Nanobody binding to an HNH nuclease domain-containing protein

The site on this HNH nuclease domain-containing protein poses a mixed chemical problem. Nonpolar side chains lie among charged and polar ones across helices, a loop and a strand edge, so a binder has to cover the greasy surface without leaving buried polar groups unpaired.

Target sequence: MASTEEDVAYFKRLFRYEGGTLIRKVTTSSRALAGDSVGCENNAGYLQVSVKSKPLYVHRIIWEMHNGPIPEGMEIDHINQVRTDNRIENLRLVSHQGNLKKPIDEQWQY

Starting nanobody (VHH): QVQLQESGGGLVQAGGSLRLSCAASGNIISIRRMGWYRQAPGKERELVASILYLGDEKYADSVKGRFTISRDNAKNTVYLQMNSLKPEDTAVYYCAAQAYVPPSGGGGYAELKTYWGQGTQVTVSS

Backbone model:
Amino acid sequence: MASTEEDVAYFKRLFRYEGGTLIRKVTTSSRALAGDSVGCENNAGYLQVSVKSKPLYVHRIIWEMHNGPIPEGMEIDHINQVRTDNRIENLRLVSHQGNLKKPIDEQWQY
Amino acid sequence: QVQLQESGGGLVQAGGSLRLSCAASGNIISIRRMGWYRQAPGKERELVASILYLGDEKYADSVKGRFTISRDNAKNTVYLQMNSLKPEDTAVYYCAAQAYVPPSGGGGYAELKTYWGQGTQVTVSS
């Protein structure tokens, strides 16, 4: 589900970006303390976090905090194909069609 | 295809104030960073101030406390409020924007490019 401008502003209240990670700015539970790094790896190898009871991808949050809401029909891809390397310089915006059709090869290991 | 339109430059007495504006238009997906650079005669272009999408600001040491950057994301517009102007602030001021534009050539990747305005002269007389 696409983020709104208000969702992105809410991310800024919850998190700060530090070198490819999100760090909690506020404590929201006994298991979610201010100062903690954010994210648990899912089965596909991406980091996820629950925000308002919805699982969100950390790399998408990072991109949106830098650029605003991700447009409909677009995705955020990892340039080096390491799904936990969420440094903003490793994230790129791609069309859904382009992302699905691009083969992986060694020339793309930036 | 992306155009930056600066306004607000001019001649002002030392101690005075000016407010620069810059609106980005064209085929833009989003703008990560907007900012102001300046270039005085015989000097290299230098960063004056920049501001990220969520409002994080950066300033050159020479302008801290005197200049304030802001942006209006809905209008793709950046502003520079320049107070307590000094003759040393005399320069051409350039707006810059780091923006995503739609993919070219069917490659599927949006391009993150830096665009520059044509510049506006700020002259501070003593």

All structures and outcomes here are computed rather than measured, with each change's effect inferred from the predicted interface. Residues are numbered sequentially along each chain, not by an antibody scheme. Each variant is compared with the parent sequence it comes from, the best design up to that point.

Variant 1. The binder with R32L is predicted to be a far weaker hit than the parent sequence. In CDR1, Arg32 hydrogen-bonds to target Asn67 and lies against target His66, Asn67 and Ile88. Leucine's side chain cannot make that bond, a plausible cause, but the variant has no reliable pose to inspect. Arg32 stays.

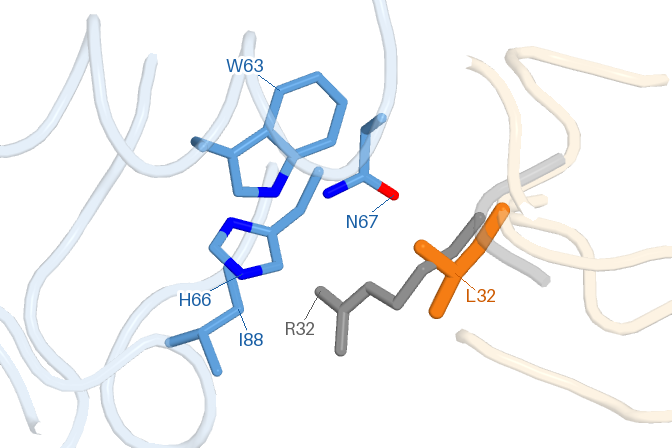
R32L near target Trp63, His66, Asn67 and Ile88, with the old side chain gray, the new one orange and target residues blue. Only one of the repeated predictions is pictured each time, with dashes for its possible hydrogen bonds; the text counts only contacts that most of the models share.

Variant 2. Put simply, S30E+G107D+Y109H is predicted to make this binder stick far less tightly. In the parent, Ser30 of CDR1 hydrogen-bonds to the backbone of target Asn67. In CDR3, Gly107 has no lasting contact and Tyr109 covers target Arg92, Val94 and Lys102. The variant adds two acids and shrinks an aromatic side chain, but its placement is uncertain and no single change can be blamed. None is kept.

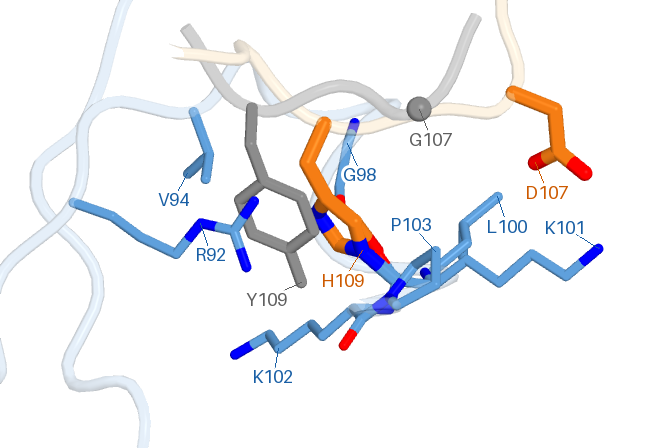
G107D+Y109H near target Arg92, Val94 and Lys102.

Variant 3. As for D56Y, the binder is expected to bind about as well as before. Asp56 of CDR2 only grazes target Lys12, and tyrosine merely brushes target Lys12 and Phe15. In this pose, neither the charge nor the ring seems to contribute much. Asp56 stays.

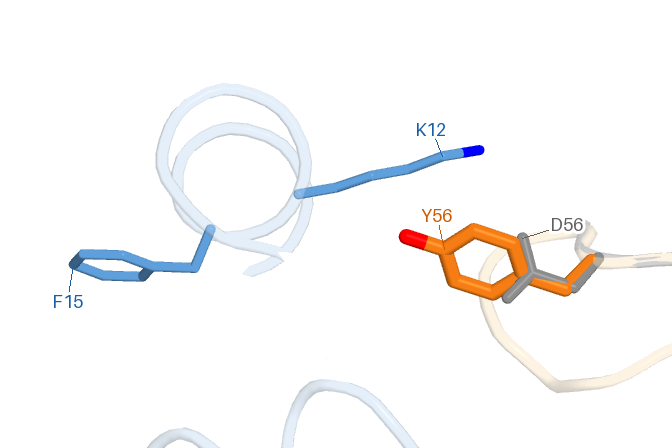
D56Y beside target Lys12 and Phe15.

Variant 4. With S30I, the binder is a stronger predicted hit than the parent sequence. This CDR1 position trades its hydrogen bond to the backbone of target Asn67 for packing against target Trp63. The pose shifts: binder Ile29 moves from target Pro71 and Leu93 to Met74, binder Leu52 meets target His66, and binder Tyr53 leaves that histidine and packs against target Glu5. Burying nonpolar surface probably outweighs the lost bond. S30I is carried forward.

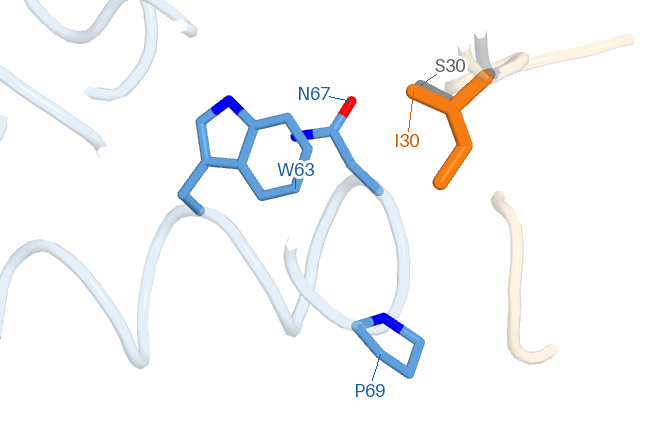
S30I near target Trp63, Asn67 and Pro69, with the old binder laid onto the new pose.

Variant 5. In short, I29L is predicted to leave this binder sticking much as before. Either isomer at this CDR1 position rests on target Met74. As the pose shifts, binder Ile30 exchanges target Trp63 for Pro69 and Pro71, while binder Arg32 and Leu52 lose target Ile88 and His66, respectively. Gains and losses appear to cancel, and the parent stands.

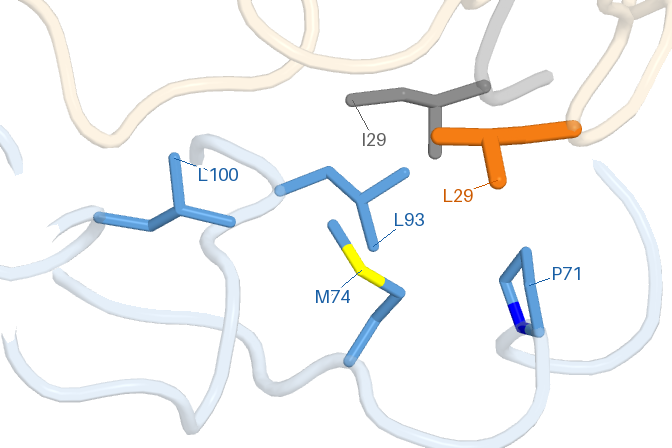
I29L near target Pro71, Met74 and Leu93.

Variant 6. With P102L, the binder ends up with worse predicted binding. Pro102 of CDR3 rests against target Lys101, whereas leucine finds no stable partner. Binder Pro103 and Gly107 also lose their packing and backbone hydrogen bond, respectively, with target Leu100. Proline's rigid ring may hold the loop in the shape this particular pose needs. The change is dropped.

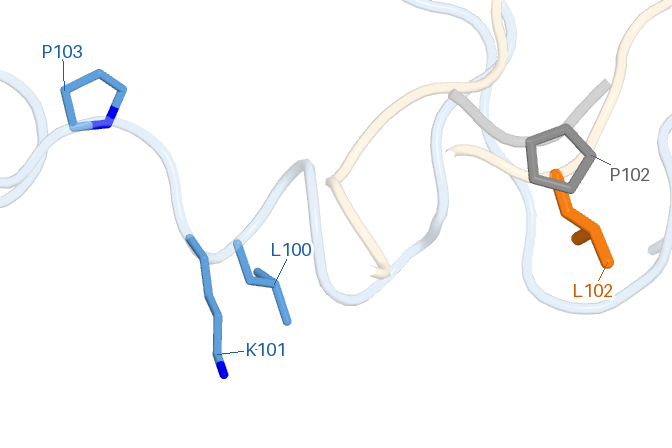
P102L near target Leu100, Lys101 and Pro103.

Variant 7. The binder with I29M+L54A is modelled as a weaker hit than the parent sequence. Met29 in CDR1 keeps target Met74 and adds Pro71, while Ala54 in CDR2 keeps target Lys12 but loses Val8. The pose shifts, and binder Pro103 and Gly107 release target Leu100. Lost packing may be the cost, though the two changes cannot be separated. Neither is kept.

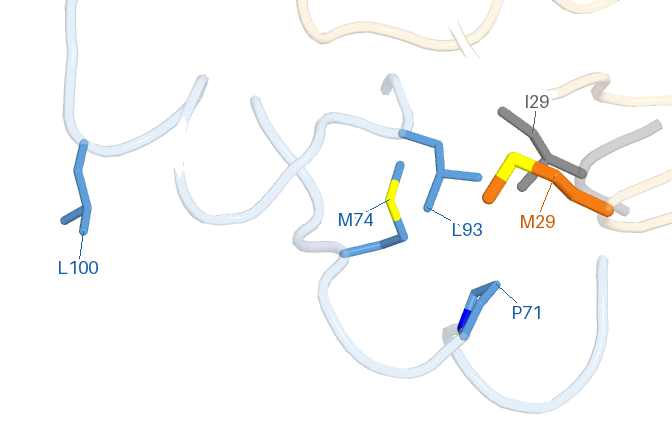
I29M near target Pro71, Met74 and Leu93.

Variant 8. Put simply, I29T+L52Y+P103L is expected to make this binder stick far less tightly. In the parent, Ile29 (CDR1), Leu52 (CDR2) and Pro103 (CDR3) sit against target Met74, His66 and Leu100, respectively. Polarity, bulk and loop flexibility all change together, and no dependable pose emerges to show which matters. The parent stands.

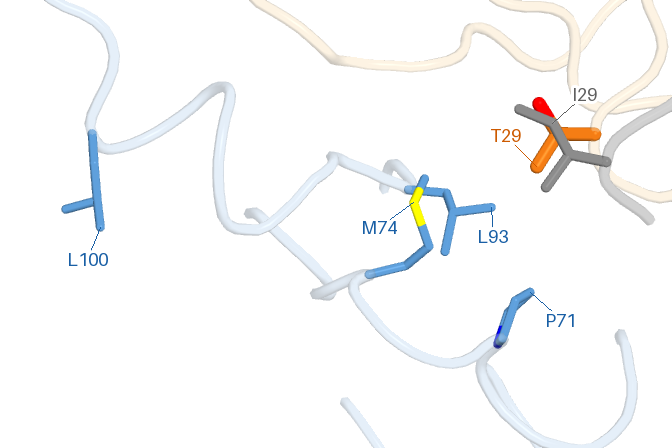
I29T with target Pro71, Met74, Leu93 and Leu100.

Variant 9. As for D56A, the binder ends up binding far worse in the prediction. In the current parent, Asp56 of CDR2 forms a salt bridge with target Lys12. Alanine hardly reaches the lysine, and binder Leu52 also loses target His66. The charge pair probably explains the contrast with variant 3, whose parent has no such bridge to lose. Asp56 stays.

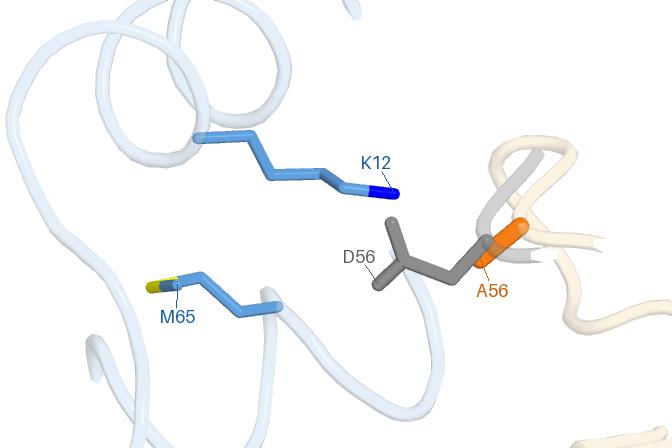
D56A beside target Lys12 and Met65.

Variant 10. The binder with I29L+L54V is a stronger predicted hit than the parent sequence. Leu29 in CDR1 adds target Pro71 to Met74. Val54 in CDR2 gives up target Val8, stays against target Lys12 and gains a hydrogen bond to it through the binder's backbone. The pose shifts, with binder Ile30 moving from target Trp63 to Pro69 and Pro71 as in variant 5. Since I29L alone is neutral, valine seems to make the difference, at least alongside Leu29, perhaps by letting CDR2 settle closer. Both changes are carried forward.

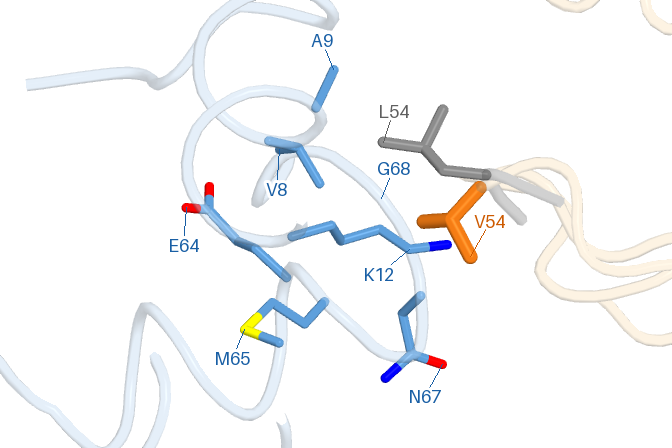
L54V near target Val8, Lys12 and Met65.

Variant 11. In short, Y100F+P102L+G108Y is predicted to make this binder stick more tightly. All three lie in CDR3, and the pose shifts. Phe100 retains the ring's packing against target Trp63, Asn67 and Leu93. Tyr108 preserves the backbone-to-backbone hydrogen bond with target Ser95 and adds packing against target Gly98. Leu102 only skims target Met74, but unlike in variant 6, the proline it replaces has no lasting contact to lose. Added packing and a less polar ring may both help, though neither is tested alone. All three are carried forward.

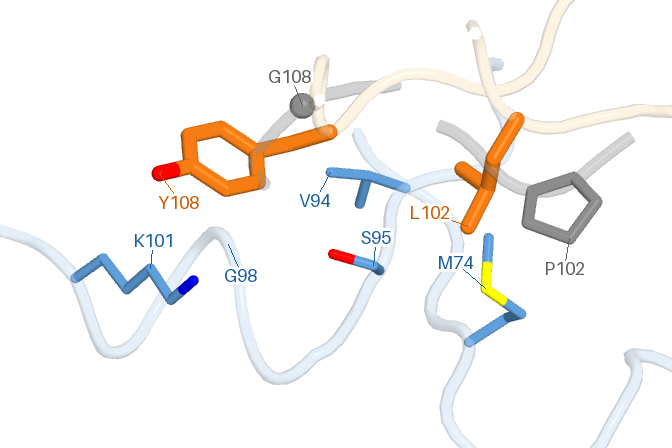
P102L+G108Y near target Met74, Ser95 and Gly98.

Variant 12. With F100I, predicted binding ends up far worse. Phe100 of CDR3 spans target Trp63, Asn67 and Leu93, whereas isoleucine reaches only Trp63. Binder Ile30 and Tyr53 also slip off target Pro69, and contacts gained elsewhere do not compensate. A broad, flat ring seems to fill this space better than a branched chain. Phe100 stays.

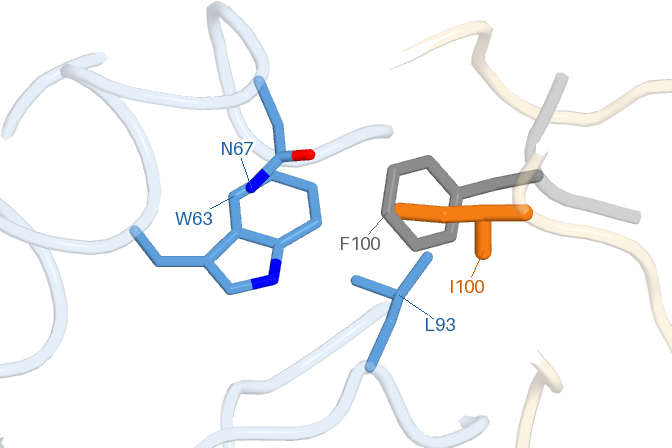
F100I beside target Trp63, Asn67 and Leu93.

Variant 13. The binder with L29I+R32S+F100W is computed to be a far weaker hit than the parent sequence. In CDR1, Ile29 adds target Leu93, and Ser32 keeps the hydrogen bonds to target His66 and Asn67 but loses arginine's packing. Trp100 in CDR3 adds target Arg92 and a hydrogen bond to Asn67. However, the pose shifts, taking binder Ile30 off target Pro69 and Pro71 and breaking the bond from binder framework Asn73 to target Glu5. These losses may outweigh the gains, but cannot be assigned to one change. None is kept.

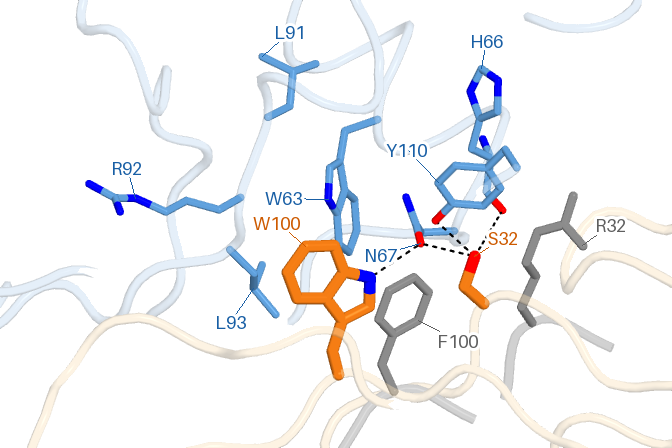
R32S+F100W near target Trp63, His66, Asn67, Arg92 and Leu93.

Variant 14. Put simply, V54L+F100Y+L102F is predicted to make this binder stick less tightly. Leu54 in CDR2 regains target Val8 but loses its backbone bond to target Lys12. In CDR3, Tyr100 adds a hydrogen bond to target Trp63, and Phe102 settles against target Met74 and Ser95. Binder Asn73 loses its bond to target Glu5. The result fits a preference for Val54, but these mixed contacts do not clearly explain it. The parent stands.

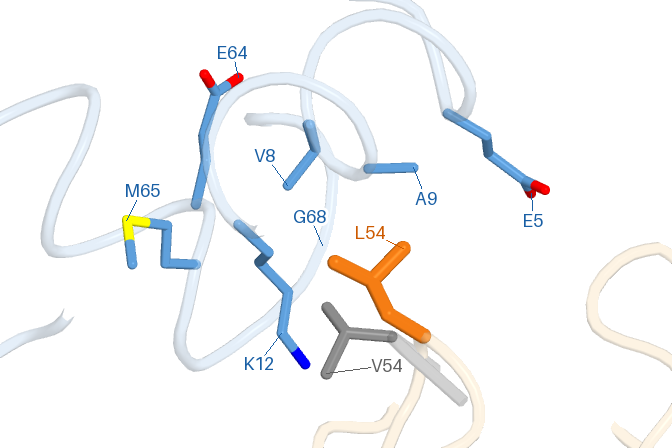
V54L near target Glu5, Val8 and Lys12.

Variant 15. As for L29I+Y53W, the binder is expected to bind far worse. Ile29 in CDR1 keeps target Met74 and adds Pro71. Trp53 in CDR2 still covers target Glu5, Gly68 and Pro69, but tyrosine's hydrogen bond to Glu5 is gone and the pose shifts. The lost bond or the larger ring may contribute, although Y53W is not tested alone. Both changes are dropped.

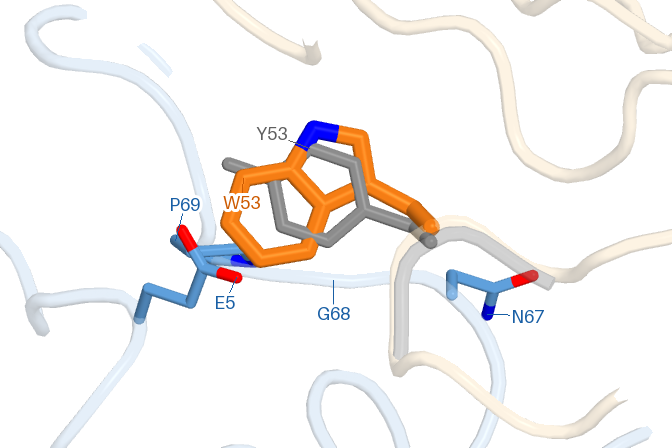
Y53W beside target Glu5, Gly68 and Pro69.

Variant 16. The binder with D56Q is a weaker predicted hit than the parent sequence. The salt bridge from CDR2 to target Lys12 disappears, and glutamine makes no consistent contact. Together with variant 9, this suggests that the lysine needs a negative partner in this pose and that polarity alone is insufficient. Asp56 stays.

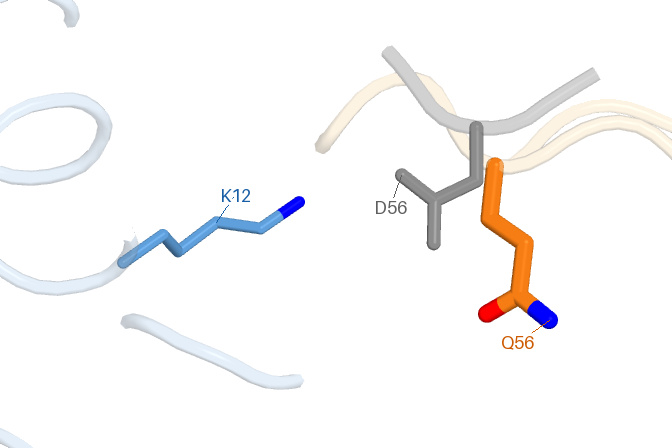
D56Q beside target Lys12.

Variant 17. In short, L102I+Y109Q is predicted to leave this binder sticking about as tightly as before. In CDR3, Ile102 grazes target Met74 just as leucine does. Gln109 keeps tyrosine's packing against target Arg92 and Val94 and adds a hydrogen bond to Arg92, while binder Tyr53 loses its bond to target Glu5. The two effects may offset each other, and the parent stands.

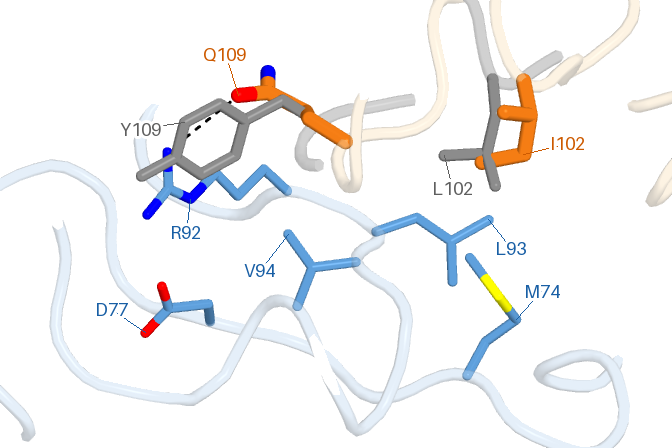
L102I+Y109Q near target Met74, Arg92 and Val94.

The best design overall is variant 11, which carries I29L+S30I+L54V+Y100F+P102L+G108Y. It is predicted to bind far better than the starting nanobody, and its interface is modelled with confidence.

Final sequence: QVQLQESGGGLVQAGGSLRLSCAASGNILIIRRMGWYRQAPGKERELVASILYVGDEKYADSVKGRFTISRDNAKNTVYLQMNSLKPEDTAVYYCAAQAFVLPSGGGYYAELKTYWGQGTQVTVSS

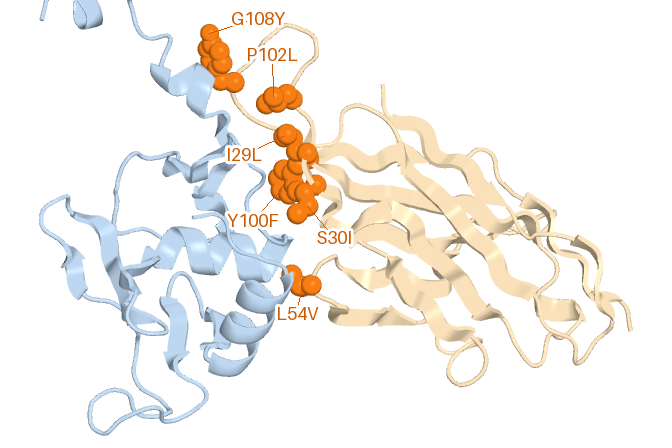
The whole final complex, with the target pale blue, the binder pale orange and side chains that differ from the start as orange spheres.

For this target, the predictions favor nonpolar packing flanked by specific polar partners. In CDR1, that means leucine or isoleucine at position 29 against target Met74, Ile30 against target Gly68, Pro69 and Pro71, and Arg32 bonding to target His66 and Asn67. In CDR2, they favor a compact Val54 and an acidic Asp56 at target Lys12, with Tyr53 joining framework Asn73 at target Glu5. In CDR3, they favor a phenyl ring at position 100 across target Trp63, Asn67 and Leu93, while binder Tyr108 and Ala110 pair backbone to backbone with target Ser95 and Leu93. Binder positions 102 and 109 appear more tolerant, accepting isoleucine and glutamine together.

The predictions argue against leucine at binder position 32, isoleucine at 100, and a neutral residue at 56 once the salt bridge has formed. Tryptophan at 53 or 100 also deserves caution, although each appears only in combination with other changes.